The starting design is a 91-residue helical minibinder set against a DUF1652 domain-containing protein from Pseudomonas.

Target: MFLSALELRNIIESSFLPRRCQCTLSPDMSMTVKVYADGETDQLDLVKTGIDAHQLNGCREINELIAVLRTDLQKHYTEPGHNQGLRKAF

Starting design: SDDDDDIDDVIIFAIIIARGFISYVLYKFQNGKDIDEDQVKRAFKRAAKFIYRQLKRKGYSDKLIKYFEDAFDDLLRALLYLLRELKKNAN

The two are predicted to dock like this:
Amino acid sequence: MFLSALELRNIIESSFLPRRCQCTLSPDMSMTVKVYADGETDQLDLVKTGIDAHQLNGCREINELIAVLRTDLQKHYTEPGHNQGLRKAF
Amino acid sequence: SDDDDDIDDVIIFAIIIARGFISYVLYKFQNGKDIDEDQVKRAFKRAAKFIYRQLKRKGYSDKLIKYFEDAFDDLLRALLYLLRELKKNAN
């Protein structure tokens, strides 16, 4: 079943509620997802660009995208930077 | 049914959204951050309304939609109860 561009945006944005999320789709079907920090700020907790929306035509593909985005967001909250190699070996 | 992942799709999206709310609350609590309960209530109602609209659009019966309404209401009540209990234990 086809999802409209609006429906696709709404699903992705709703998946990050109550966090503010902006999903935009360019004319070439390239999608950008921005997840903002809480509060009255433009600070971003996640930016994912270059998502090929041509491939987002079913629940499985959308669910996989959301899972990747959520994993990346969680890394943002827990990742202290380049110095974590030893502690992440397990 | 062979091509009808439509039923599973809306239900899967509802579950994905509900998990997002729970994960958000746990993250805030685990990191000692405040939660704006009114924002959470408003966001939850927006998400629930979106799901109800999708169920109606796909032609689900009023009985099934009522079941989802009741389940979402129960989830919200459980979430708010947990928030209040956690605040009490934080002194």

The binder's first helix lays Phe13 against target Ile11, Cys59 and Ile62, and Phe21 against target Leu17 and Pro18. Its second helix rests Phe50 on target Asn10 and Ile11. Every structure and outcome here is a computer prediction, not a laboratory measurement. Substitutions are always in the binder, and each round builds on the running best.

Round 1. Ile16 packs against target Asn63 and Ile66, and its backbone hydrogen-bonds to target Arg70. True or false: Ile16 to Glu would favor binding?

Result: False; it is predicted to disfavor binding strongly. No reliable complex emerges, probably because a charged group is costly to bury against Ile66.

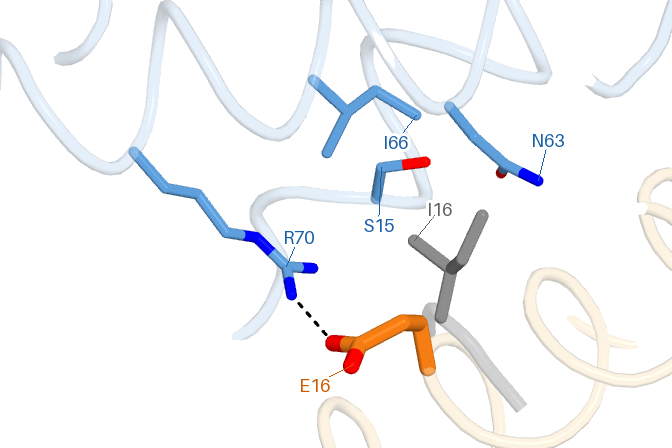
Ile16 to Glu near target Asn63, Ile66 and Arg70, with the old side chain gray, the new one orange and target residues blue. The close-ups each come from a single predicted structure, whose polar contacts are dashed; some don't hold up in repeat predictions, and the text doesn't count them.

Round 2. Lys58 lies against target Met1. Does Lys58 to Leu weaken the interaction?

Result: Yes, the modelled interaction weakens sharply, and the binder's placement becomes uncertain. The position may need a long, positive side chain, though the Met1 contact alone does not explain this.

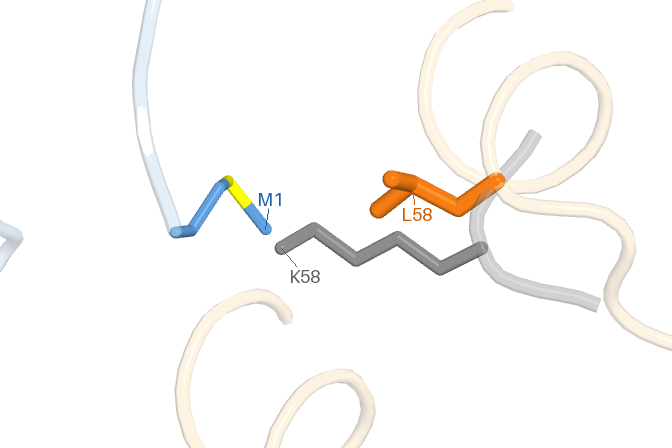
Lys58 to Leu beside target Met1.

Round 3. Ala47 grazes target Leu17, and Gln54 grazes target Glu7. Is a variant with Ala47 to Met and Gln54 to Asn likely to gain or lose affinity?

Result: It is predicted to lose a great deal. No convincing arrangement appears, and such faint original contacts do not reveal why.

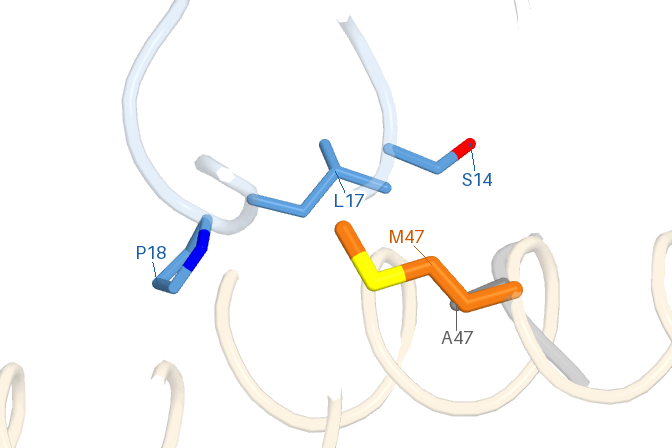
Ala47 to Met, overlaid on the earlier pose, near target Ser14, Leu17 and Pro18.

Round 4. Tyr24 packs on target Pro18, Arg19 and Asp38, hydrogen-bonding to the last, while Arg46 brushes target Leu17. Would Tyr24 to Asn with Arg46 to Glu make a stronger or weaker candidate?

Result: Much weaker, the prediction suggests, with no dependable fit. The lost ring, the reversed charge or both could be responsible.

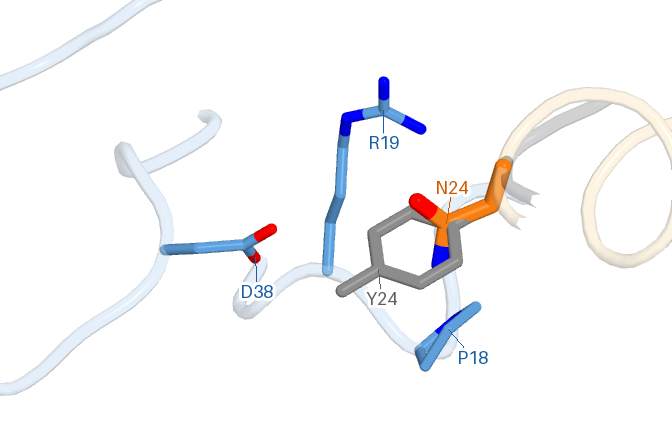
Tyr24 to Asn, overlaid on the earlier pose, near target Pro18, Arg19 and Asp38.

Round 5. Ile16 sits on target Asn63 and Ile66, Ala43 sits on target Leu17 and Pro18, and Arg57 forms a salt bridge with target Glu7. True or false: Ile16 to Val, Ala43 to Val and Arg57 to Leu would cost some binding?

Result: True, and the predicted loss is large. The binder finds no clear position. Reduced packing at 16, crowding at 43 and the missing salt bridge are all plausible causes.

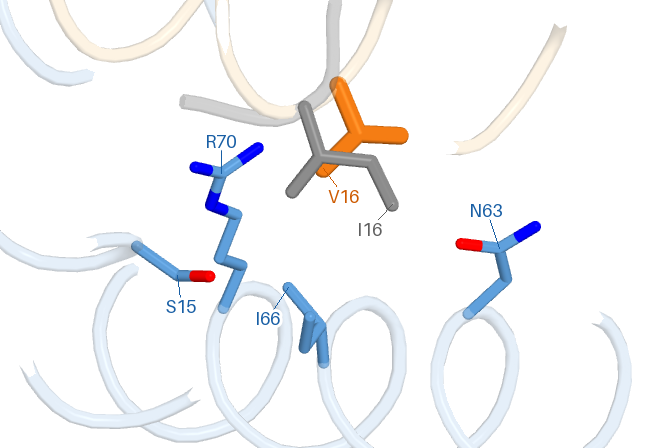
Ile16 to Val near target Asn63, Ile66 and Arg70.

Round 6. Gln54 only skims target Glu7. True or false: Gln54 to Phe would favor binding?

Result: True, by prediction, and this becomes the running best. Phe54 packs on target Leu3 and Glu7, while binder Asp9 and Phe13 replace Asp6 against target Met1. The ring probably covers nonpolar surface that glutamine left exposed.

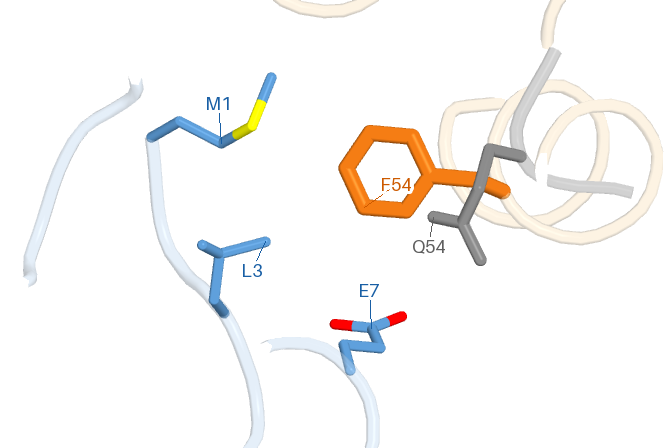
Gln54 to Phe near target Met1, Leu3 and Glu7.

Round 7. Phe13 touches target Met1, Ile11, Cys59 and Ile62. Tyr24 meets target Pro18, Arg19 and Asp38, and Ala47 grazes target Leu17. Do Phe13 to Met, Tyr24 to Ser and Ala47 to Lys weaken the interaction?

Result: No, the computed interaction is essentially unaffected, and the running best stays. The binder shifts, with Met13 keeping only Cys59 and Ile62 and Ser24 making little contact. New hydrogen bonds from Lys47 to target Asn10 and Ser14 may compensate. Evidently Tyr24 is not always required, and position 47 can hold a long side chain.

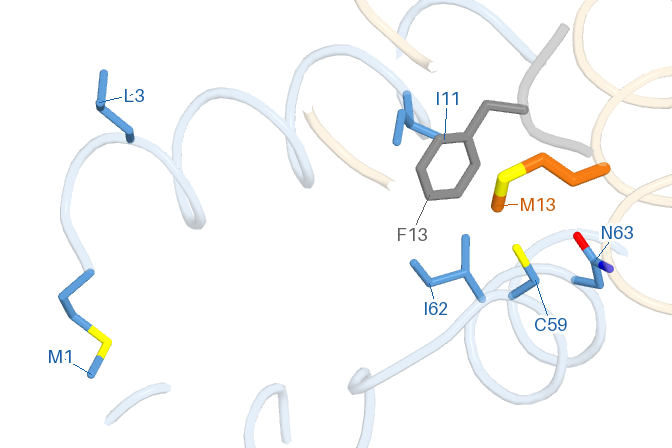
Phe13 to Met near target Met1, Ile11, Cys59 and Ile62.

Round 8. Ala43 rests on target Leu17 and Pro18. Is Ala43 to Gln likely to gain or lose affinity?

Result: A heavy loss is predicted, with no trustworthy complex. The space probably suits only a small side chain, which also fits the valine variant in round 5.

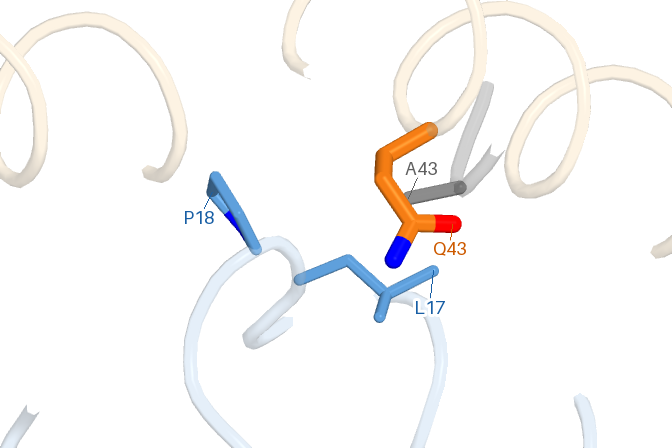
Ala43 to Gln beside target Leu17 and Pro18.

Round 9. Asp9 touches target Met1 and Cys59, Tyr27 touches target Tyr77, and Phe54 touches target Leu3 and Glu7. Would Asp9 to Val, Tyr27 to Glu and Phe54 to Leu make a stronger or weaker candidate?

Result: Neither; it is modelled as about equivalent and is not kept. Val9 retains both neighbours, Leu54 retains only Glu7, and Glu27 forms a salt bridge with target Arg19. That pairing may offset the lost aromatic packing.

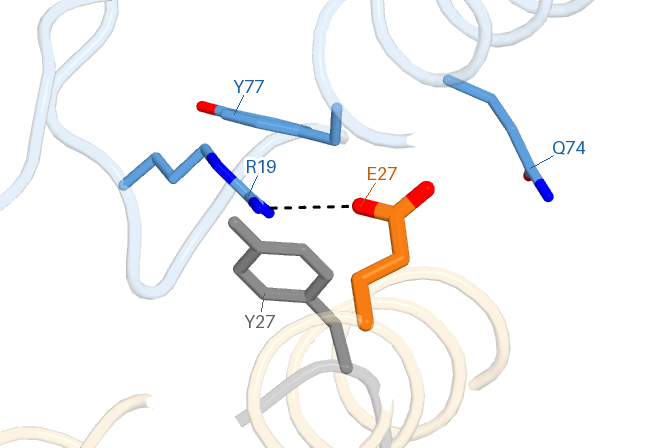
Tyr27 to Glu near target Arg19, Gln74 and Tyr77.

Round 10. Ile17 packs against target Ser14. True or false: Ile17 to Pro would cost some binding?

Result: True; predicted binding falls steeply, leaving no settled pose. Proline lacks the backbone hydrogen that helical bonding needs, so it probably distorts the first helix.

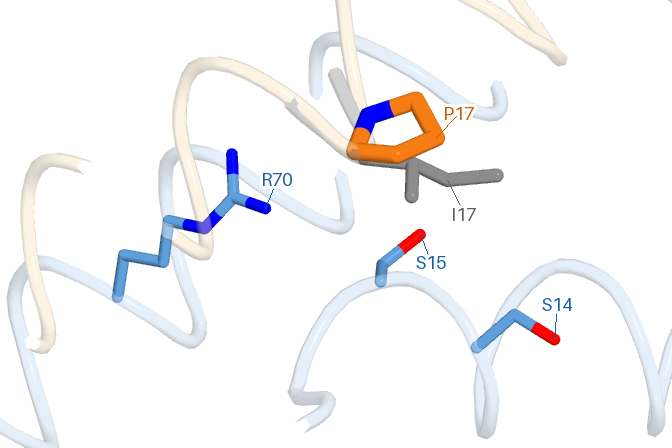
Ile17 to Pro near target Ser14, Ser15 and Arg70.

Round 11. Asp9 touches target Met1 and Cys59, while Gln30 and Asn31 have no consistent partner. True or false: Asp9 to Thr, Gln30 to Glu and Asn31 to Arg would favor binding?

Result: True in the model, and all three carry forward. Thr9 packs on target Phe2 and Cys59, Glu30 remains unpaired, and Arg31 hydrogen-bonds to the backbone of target Tyr77. Arginine's reach may extend the interface, but its contribution is not isolated.

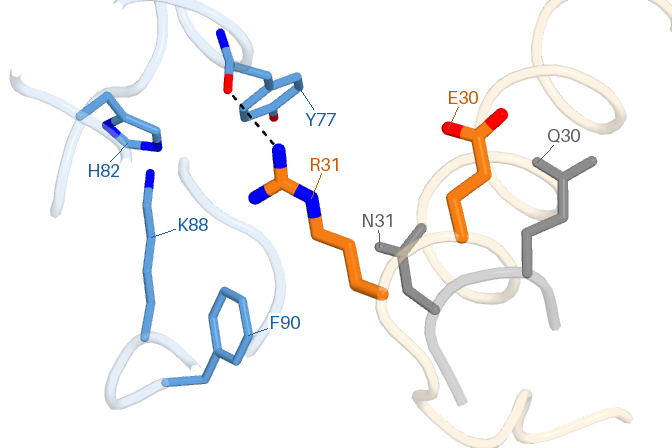
Asn31 to Arg and Gln30 to Glu near target Tyr77 and His82.

Round 12. Asp8 forms a salt bridge with target Arg60, Thr9 touches target Phe2 and Cys59, and Gln39 brushes target Pro18. Do Asp8 to Trp, Thr9 to Trp and Gln39 to Met weaken the interaction?

Result: Yes, greatly, according to the prediction. Trp8 finds no lasting partner, and Met39 packs on Pro18. Trp9 contacts target Met1, Leu3, Cys59 and Ile62, but binder Phe13 loses the latter two. The large ring may displace useful packing, and the lost salt bridge may add to the cost.

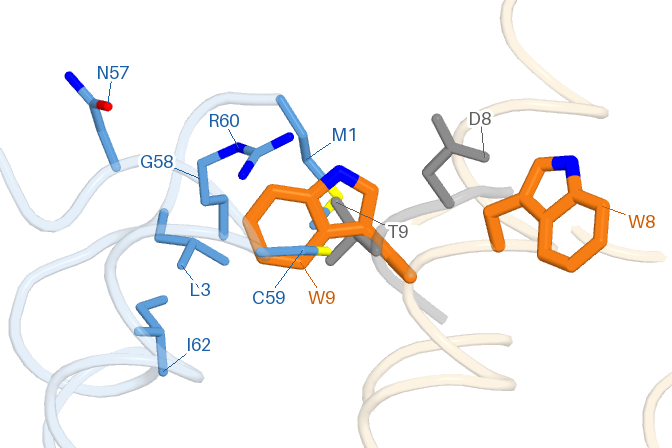
Thr9 to Trp and Asp8 to Trp near target Leu3, Cys59, Arg60 and Ile62.

Round 13. Lys28 forms a salt bridge with target Asp38, Lys33 grazes target Arg87, and Phe54 packs on target Leu3. Is a variant with Lys28 to Gln, Lys33 to His and Phe54 to Asp likely to gain or lose affinity?

Result: It is expected to lose substantially, and no credible complex forms. Removing the salt bridge could hurt, as could placing an acid beside target Leu3 and Glu7.

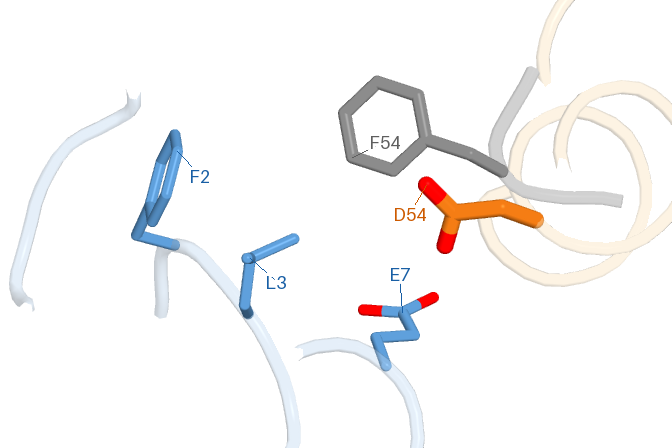
Phe54 to Asp, overlaid on the earlier pose, near target Phe2, Leu3 and Glu7.

Round 14. Tyr27 lies against target Tyr77, and Gln39 skims target Pro18. Would Tyr27 to Lys with Gln39 to Phe make a stronger or weaker candidate?

Result: Far weaker, as modelled. Lys27 still packs on Tyr77 and Phe39 packs on Pro18, so the contacts leave the drop unexplained. Target Arg19, which paired with Glu27 in round 9, might repel lysine.

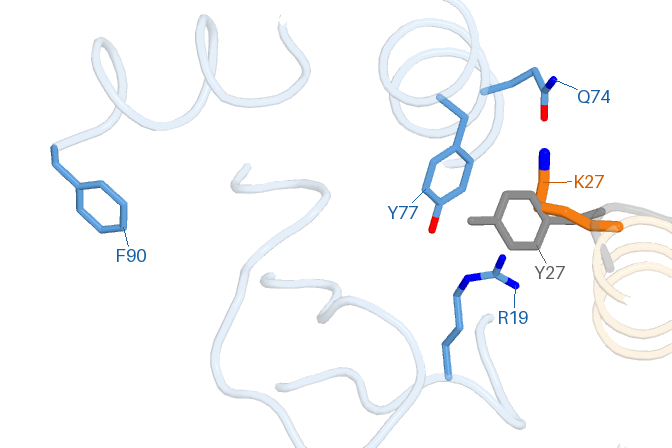
Tyr27 to Lys near target Arg19, Gln74 and Tyr77.

Round 15. Binder Arg19 sits near the like-charged target Arg70, and Lys58 now grazes target Phe2. True or false: Arg19 to Gln with Lys58 to Arg would cost some binding?

Result: False; predicted binding improves, and both join the running best. Gln19 hydrogen-bonds to Arg70, and Arg58 forms a salt bridge with target Glu7. Relieved repulsion and the new charge pair could each help.

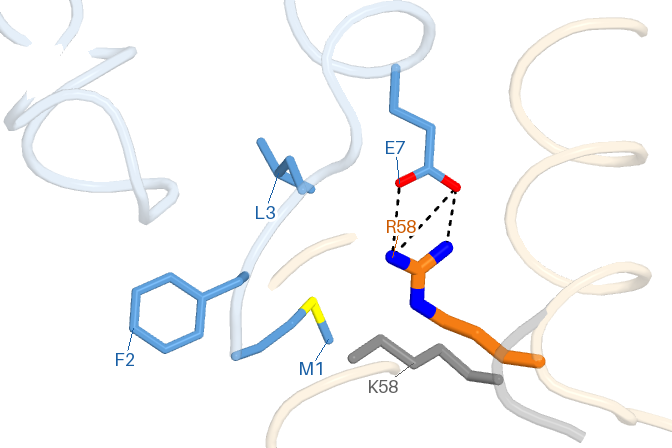
Lys58 to Arg near target Met1, Phe2 and Glu7.

Round 16. Ile12 packs on target Cys59, and Ser23 has no regular contact. True or false: Ile12 to Leu with Ser23 to Asp would favor binding?

Result: False; computed binding is about unchanged, so neither is kept. Leu12 adds target Ile62 and Asn63, while Asp23 only brushes target Arg70. Binder Phe13 loses Ile62 and binder Ile16 loses Asn63, suggesting that packing is merely redistributed.

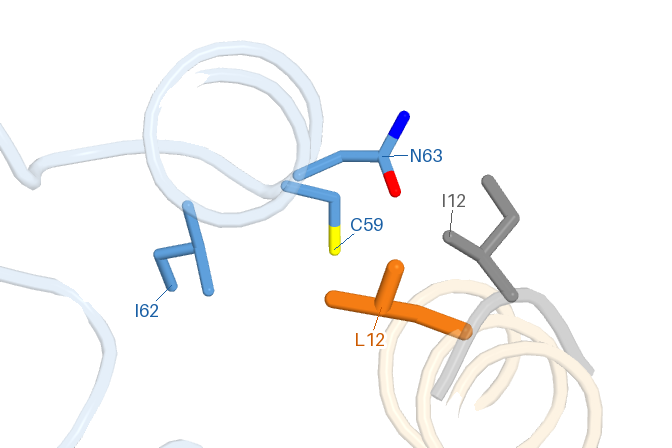
Ile12 to Leu near target Cys59, Ile62 and Asn63.

The best design overall comes from round 15 and carries Thr9, Gln19, Glu30, Arg31, Phe54 and Arg58. It is predicted to bind far better than the start, with a confidently modelled interface.

Final design: SDDDDDIDTVIIFAIIIAQGFISYVLYKFERGKDIDEDQVKRAFKRAAKFIYRFLKRRGYSDKLIKYFEDAFDDLLRALLYLLRELKKNAN

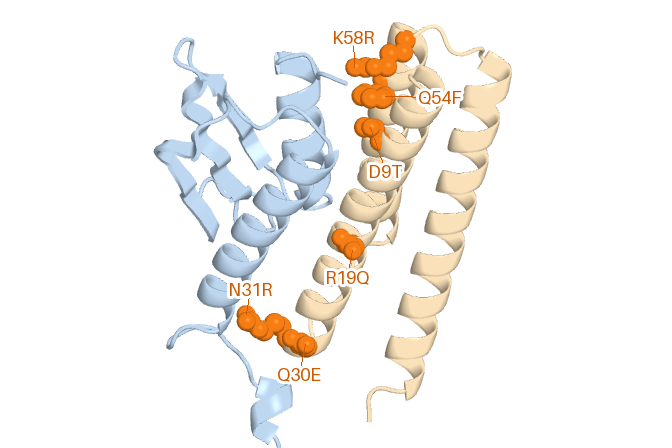
The final complex, with the target pale blue, the binder pale orange and side chains that differ from the start as orange spheres.

Against this target, the predictions favor a nonpolar core, with binder Phe13, Ile16, Ile17 and Phe50 covering target Ile11, Ile62 and Ile66. Target Leu17 and Pro18 take binder Phe21 and a small Ala43. Near target Leu3, position 54 suits phenylalanine, with leucine tolerated in one combination.

Around that core, the favored design pairs binder Lys28 with target Asp38 and binder Arg58 with target Glu7. It places a neutral Gln19 by target Arg70 and a long Arg31 by target Tyr77 and His82.

The predictions argue against glutamate at 16, proline at 17, glutamine at 43 and leucine at 58. Tryptophan at 9, bulky nonpolar residues at 39, lysine at 27 and short polar residues at 54 also look unfavorable, though each appears only alongside other substitutions.